User: The target is a STAS/SEC14 domain-containing protein from Sphingobium.

Target sequence: MAKFKVTYDAMNKLLELKLEGYWSMDDFRDYEAEMTAKHVQIIKQTRYYRVLSDARDFAVQSKEVGQAFESLFDPRRGEDFGRFAILVSSALNAIQAKHVSPHANVAVFTNEKEARTWLLEKGSLPG

Starting minibinder sequence: NEASEAMLAFAKRLFGENYDDAKEAVRELMEEQGQPNPSDEEAEEAFTNLLAIILFPLSLFARSR

A model of the two together, with the target as the first chain:
Amino acid sequence: MAKFKVTYDAMNKLLELKLEGYWSMDDFRDYEAEMTAKHVQIIKQTRYYRVLSDARDFAVQSKEVGQAFESLFDPRRGEDFGRFAILVSSALNAIQAKHVSPHANVAVFTNEKEARTWLLEKGSLPG
Amino acid sequence: NEASEAMLAFAKRLFGENYDDAKEAVRELMEEQGQPNPSDEEAEEAFTNLLAIILFPLSLFARSR
């Protein structure tokens, strides 16, 4: 069963992520490796890209998996990327963004079409 | 640790006044997944951990600069 999918639409400079289910540490390692390799390939062609991170079917993860990713997080460069849309289940309506974000470039959605429209707005990519 | 504090601060800025509601939604998911009565600390940790995975590409930009 696929636990993630990483696809890049070069025409729109849009990286599409689908994250699914409950991950083992092997799933973590596979995802880290694949996403890192994809990032390296993309930045050879463009300085910035957009991200759709579709987490509608993603479970709460183990502490081990979560802490491994958290140790890699560095928000100091949050303004050096294109728009980043997080797509969550409509069942999580309490966290449905009214398109509220303290960073202009990161936002939460429950509607995929709205997320894609926001990601592709004219002038939405830095530089 | 520094990374955990940074993710928490980012989560609070991202969700603003919706932060507590978002954390509660994660607590409900934890219960649905079989963890009865998660503490506030457990729900907050799970929330920030989940965001770190969802936002992983941002970390790659930071490391490549």

Expert: All structures and effects described here are computational predictions for the binding interface, not measurements.

User: With the starting binder as the template, what do M7W, R13E, I54Y and F56V do?

Expert: This mutant is expected to hurt binding. The binder's Phe56 lies against the target's Tyr31, Glu32, Met35, Phe69 and Leu72, whereas the smaller Val56 reaches only Tyr31 and Phe69. Tyr54 loses a backbone hydrogen bond to the target's Ser53. These losses may outweigh Trp7's new hydrogen bonds, though no replacement is isolated.

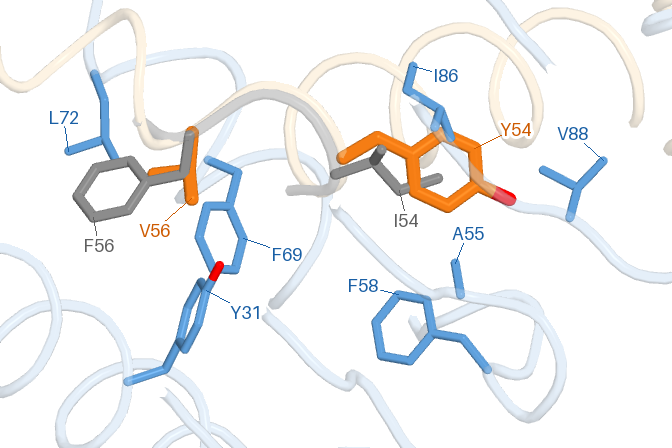
I54Y and F56V near the target's Tyr31, Ala55, Phe69 and Ile86, with old side chains gray, new ones orange and target residues blue. Only one of the repeated predictions is pictured each time, with dashes for its possible hydrogen bonds; the text counts only contacts that most of the models share.

User: What about F10Y, F15M, M30I and L60R?

Expert: By the model, this one is less likely to bind. Leu60 rests on the target's Met35, Thr36 and His39; Arg60 abandons them and sits near the target's Arg76, where like charges may repel. Tyr10 and Met15 also lose touch with the target's His103 and Val108, respectively.

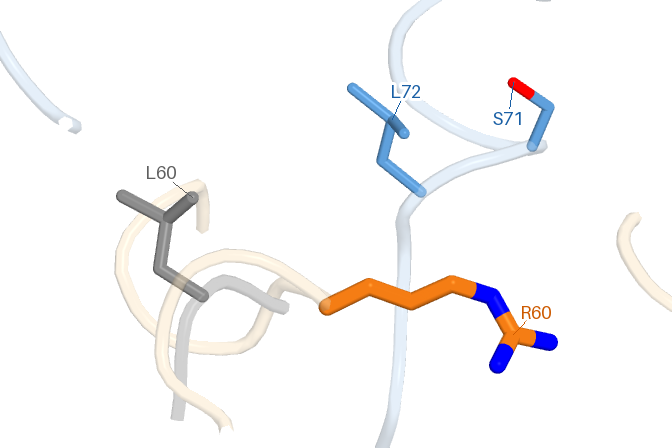
L60R near the target's Ser71 and Leu72, with the old binder laid onto the new pose.

User: And L29R with A46R?

Expert: Predicted binding hardly changes. Arg29 touches the target's Val60 just as leucine does, probably through its hydrocarbon stem. Arg46 adds a hydrogen bond to the backbone of the target's Gln61, without evident benefit.

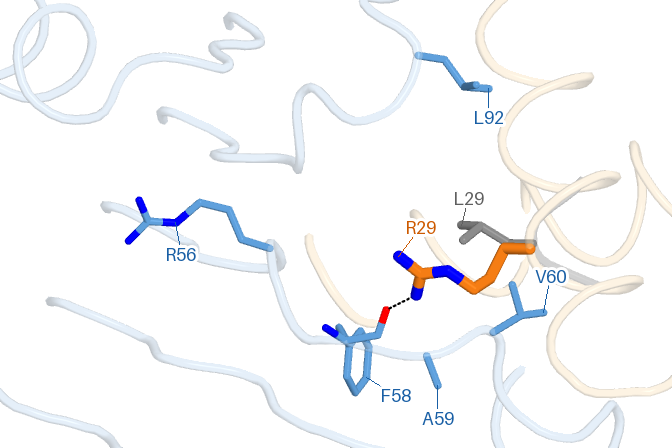
L29R beside the target's Ala59, Val60 and Leu92.

User: How do F10Y and F56W fare?

Expert: They are expected to make little difference. Trp56 keeps all of phenylalanine's partners, suggesting that this pocket accepts another large aromatic ring. Tyr10 leaves the target's Phe73 and His103 and only grazes Val106.

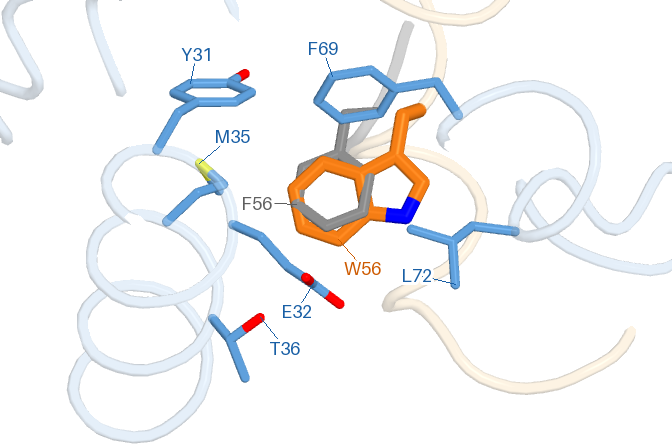
F56W among the target's Tyr31, Met35, Phe69 and Leu72.

User: What happens with F15L, L29E, E45K and L58D?

Expert: The mutant is far less likely to bind, by the model. No reliable pose emerges, so its contacts cannot be read. One plausible cause is Asp58, which puts a charge where leucine meets the target's Phe81 and Phe84, but the other replacements may contribute.

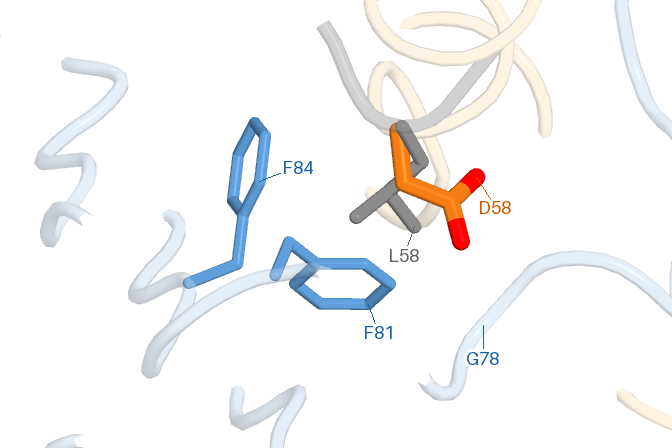
L58D with the target's Gly78, Phe81 and Phe84.

User: What do A25Y and L29H change?

Expert: The predicted effect is neutral. Ala25 scarcely reaches the target, while Tyr25 extends to its Ser89, Ala91 and Leu92. His29, however, loosens the contact with the target's Val60, so gain and loss may cancel.

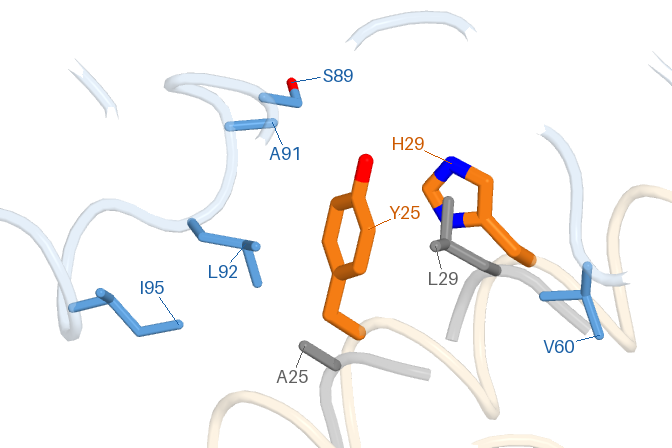
A25Y and L29H near the target's Val60, Ser89, Ala91 and Leu92.

User: How about M7V and L14Y?

Expert: This mutant is about as likely to bind as the template, by the model. Val7 retains methionine's contacts with the target's Glu70 and Phe73. Tyr14 forms hydrogen bonds to the target backbone at Val106 and Ala107, but the binder loses contact with the target's Ser101, Pro102 and His103.

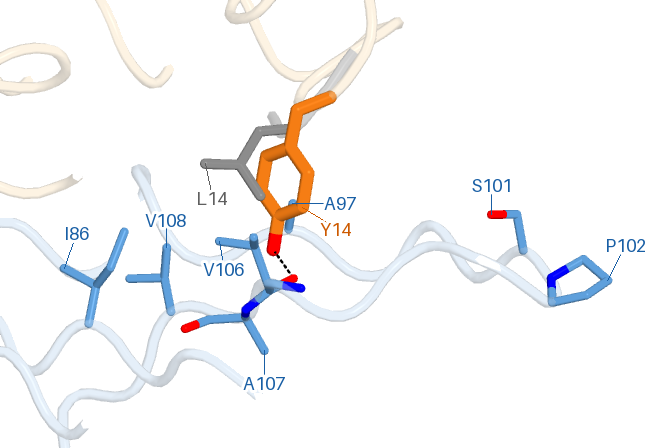
L14Y beside the target's Ala97, Val106 and Ala107.

User: And A3G with T48V?

Expert: Little change is expected. Position 3 only brushes the target as either alanine or glycine. Val48 replaces threonine's hydrogen bond to the target's Glu70 with simple contact, so that bond appears dispensable.

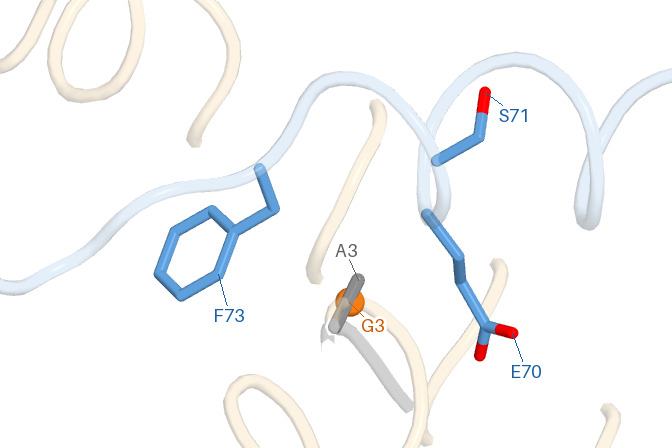
A3G near the target's Glu70, Ser71 and Phe73.

User: What is the effect of S4E, A22N, L50I and L60S?

Expert: Together they are expected to hurt. Glu4 turns a hydrogen bond with the target's Glu70 into a meeting of negative charges. Ser60 has no lasting contact where leucine covers the target's Met35, Thr36 and His39. As with Arg60, losing that cover may be costly, though neither replacement appears alone.

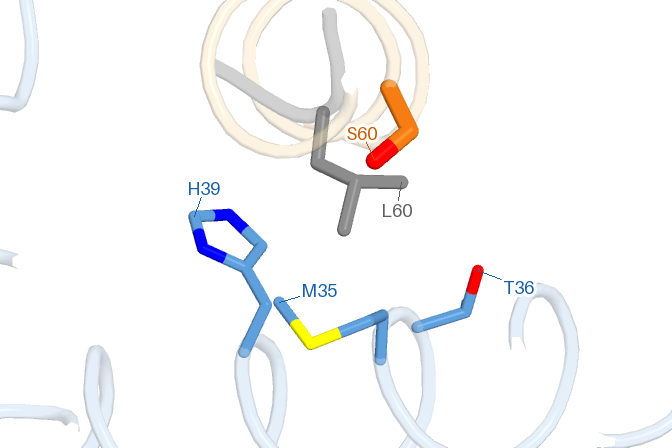
L60S facing the target's Met35, Thr36 and His39.

User: What about E45R and A62S?

Expert: The model's outlook for binding stays about level. Arg45 gives up glutamate's salt bridge to the target's Lys63 and hydrogen bond to Gln67, suggesting that neither is essential. Ser62 stays against the target's Asp74 but leaves Arg77.

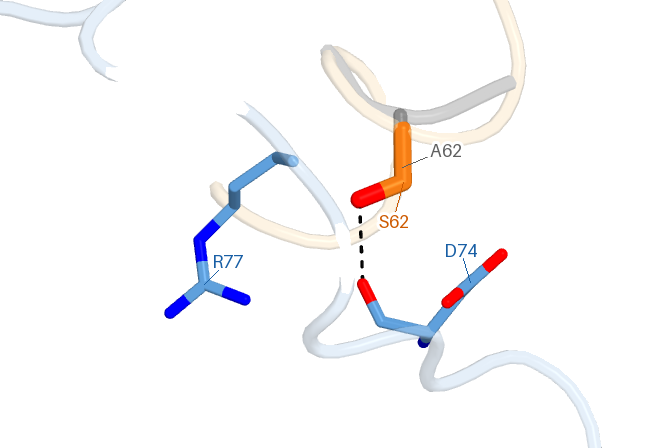
A62S beside the target's Asp74 and Arg77.

User: How do S4A, L29M, N49Q and I54Q fare?

Expert: They are expected to help, and this mutant becomes the template. Asn49 touches only the target's Gly66, while the longer Gln49 also reaches Gln67 and Glu70. Gln54 keeps the backbone hydrogen bond to the target's Ser53 but loses contact with Ile86. Ala4 trades serine's hydrogen bond for plain contact with the target's Glu70, and Met29 stays on its Val60. The wider reach of Gln49 may contribute, but the credit belongs to the group.

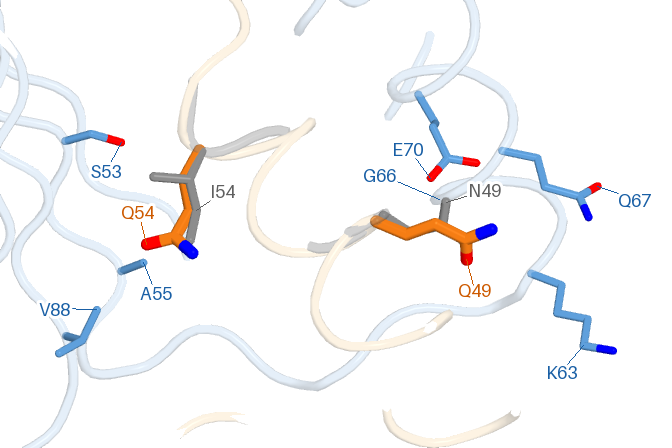
I54Q and N49Q near the target's Ser53, Ala55, Gly66, Gln67 and Glu70.

User: On that template, what do N18M and L50F do?

Expert: They are expected neither to help nor to hurt. Phe50 keeps leucine's contact with the target's Phe58 and adds Ala59, while the binder's Gln54 slips off the target's Ala55. Position 18 makes only glancing contact before and after.

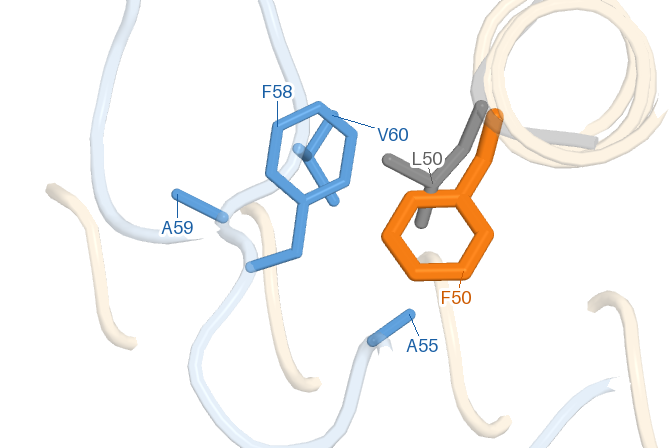
L50F beside the target's Phe58 and Ala59.

User: And L14S with A52N?

Expert: By the model, this mutant is more likely to bind, so it is the new template. Ser14 loses leucine's contact with the target's Val106 but keeps Val108 and makes a backbone-to-backbone hydrogen bond with Lys98. A small side chain may let the chains approach. Asn52 exchanges alanine's contacts with the target's Phe69 and Glu70 for a hydrogen bond to the Phe69 backbone. Either replacement could account for the gain.

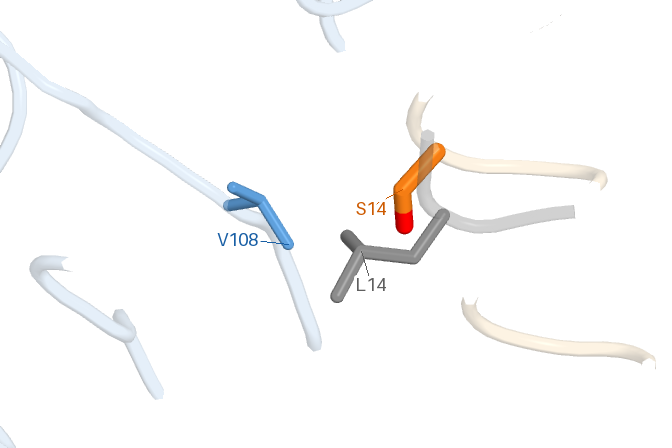
L14S near the target's Val108, with the old binder laid onto the new pose.

User: What happens with R13Q and F56V?

Expert: These are expected to hurt badly. Val56 retains only the target's Phe69, leaving Tyr31, Glu32, Met35 and Leu72 behind. Gln13 actually gains a contact, with the target's Pro102, so the underfilled pocket is the likelier cause.

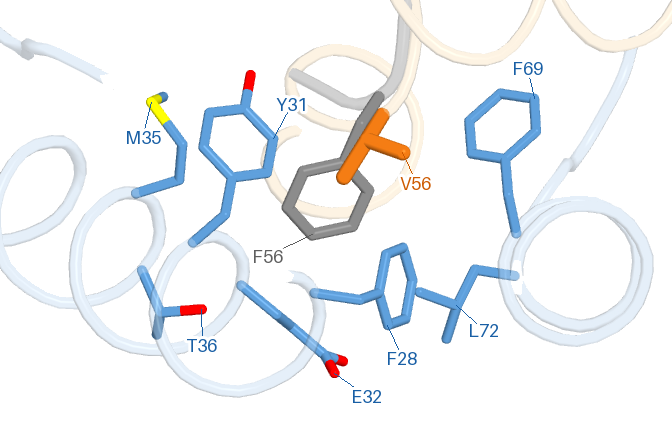
F56V among the target's Tyr31, Met35, Phe69 and Leu72.

User: What about Q54I and L58Y?

Expert: Binding becomes much less likely, by the model. In this template, Gln54 has hydrogen bonds to the target's Ser53 and the Leu87 backbone; isoleucine preserves only the bond from its own backbone to Ser53. Tyr58 stays on the target's Phe81 and Phe84 and adds a hydrogen bond to the Gly82 backbone, yet may be too bulky or polar there. The two effects cannot be separated.

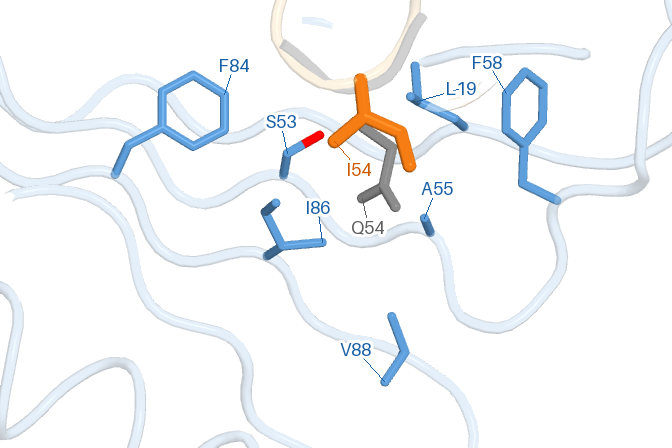
Q54I near the target's Ser53, Ala55 and Ile86.

User: How do F15L, A22V, A62S and R63D fare?

Expert: A large loss in binding is predicted, along with a shifted pose. Phe15 spans the target's Leu92, Ile95, Ala97 and Val108, whereas Leu15 meets just Ile95 and Val100. Asp63 loses arginine's hydrogen bond to the target's Leu72 backbone, and Ser62 largely withdraws. Both ends of the interface seem to suffer.

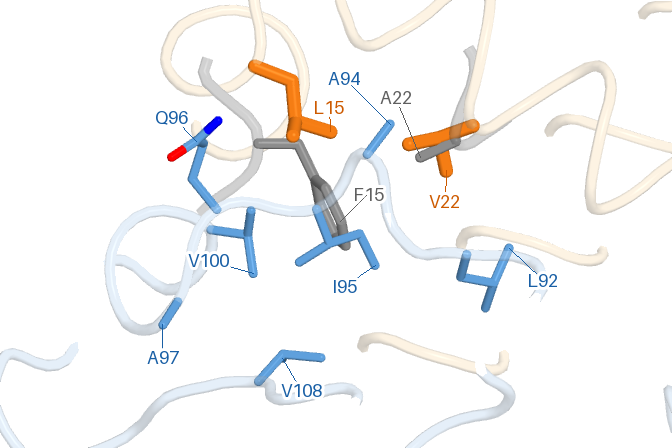
F15L and A22V near the target's Leu92, Ile95, Ala97 and Val108.

User: And S14A, D21L, A25V and F56M?

Expert: This combination is expected to hurt considerably. Ala14 keeps serine's contacts and Val25 gains some, while Leu21 drifts from the target's Ile95. Met56 loses the target's Glu32 and Leu72, suggesting that a flexible hydrophobic chain is a poor substitute for a broad ring, although it is not isolated here.

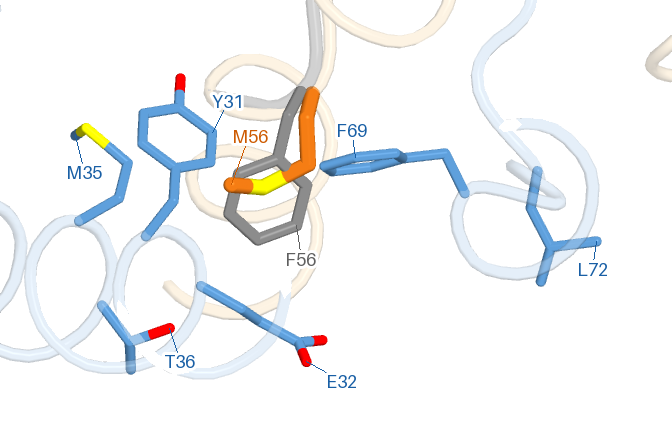
F56M among the target's Tyr31, Glu32, Met35, Phe69 and Leu72.

User: What do A3L and I53L do?

Expert: By the model, they make binding far less likely. Leu53 keeps the target's Phe58 and Gln61 but swaps Phe69 for Phe28. Leu3 keeps alanine's partners, while the binder's nearby Glu2 and Ala6 lose the target's Phe73. Side-chain shape may matter, but the contacts do not fully explain so large a drop.

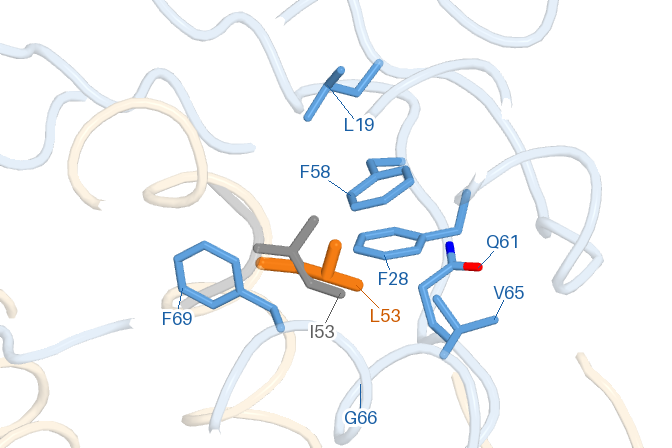
I53L near the target's Phe28, Phe58, Gln61 and Phe69.

User: How about E2F, F10W, Q49A and L58H?

Expert: They are expected to hurt severely. His58 loses the target's Phe84, Trp10 loses Ile86 and Val108, and Ala49 loses its hold on Glu70. Phe2 also leaves the target's Phe73. The damage is probably shared, and the template stands.

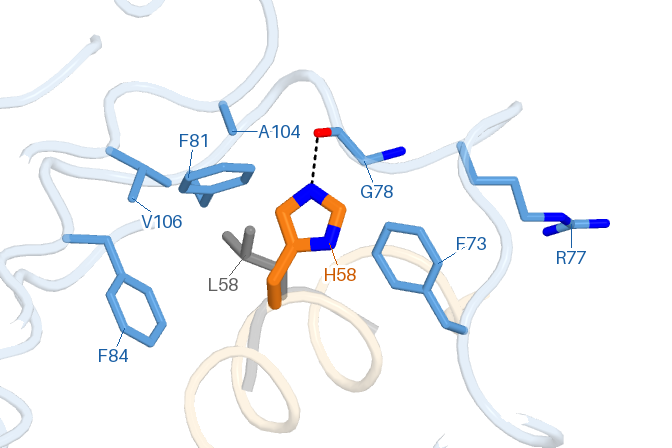
L58H near the target's Phe81 and Phe84.

User: Which design comes out best overall?

Expert: The template carrying S4A, L14S, L29M, N49Q, A52N and I54Q. It has a confidently predicted interface and, by the model, is far more likely to bind than the starting design.

Its sequence is: NEAAEAMLAFAKRSFGENYDDAKEAVREMMEEQGQPNPSDEEAEEAFTQLLNIQLFPLSLFARSR

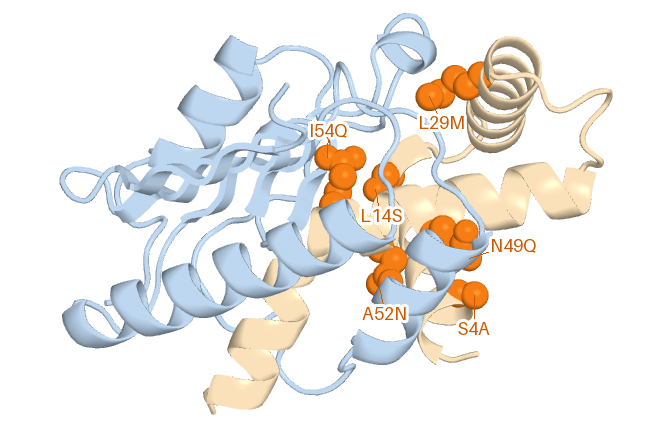
The final complex, with the target pale blue, the binder pale orange and side chains that differ from the start as orange spheres.

User: So what does this target want from a binder?

Expert: The predictions favor a hydrophobic core on the binder's third helix. Position 56 suits a large aromatic, phenylalanine or tryptophan, against the target's Tyr31, Met35, Phe69 and Leu72. Ile53 meets the target's Phe58 and Phe69, Leu58 its Phe81 and Phe84, and Leu60 its Met35 and His39. On the first helix, Phe10 and Phe15 cover the target's hydrophobic patch around Ile86, Ile95 and Val108.

Around that core, they favor hydrogen bonds: Gln49 to the target's Glu70, Asn52 to its Phe69 backbone, Gln54 to its Ser53 and Leu87, and a small residue at 14 whose backbone pairs with the target's Lys98. Binder positions 29, 45 and 48 appear more forgiving.

The predictions argue against valine or methionine at 56, leucine at 53, smaller side chains at 15, polar or charged ones at 58 and 60, and a negative charge at 4 beside the target's Glu70. Each of these comes from mutants with several replacements, so the evidence is strongest where the pattern repeats, as at position 56.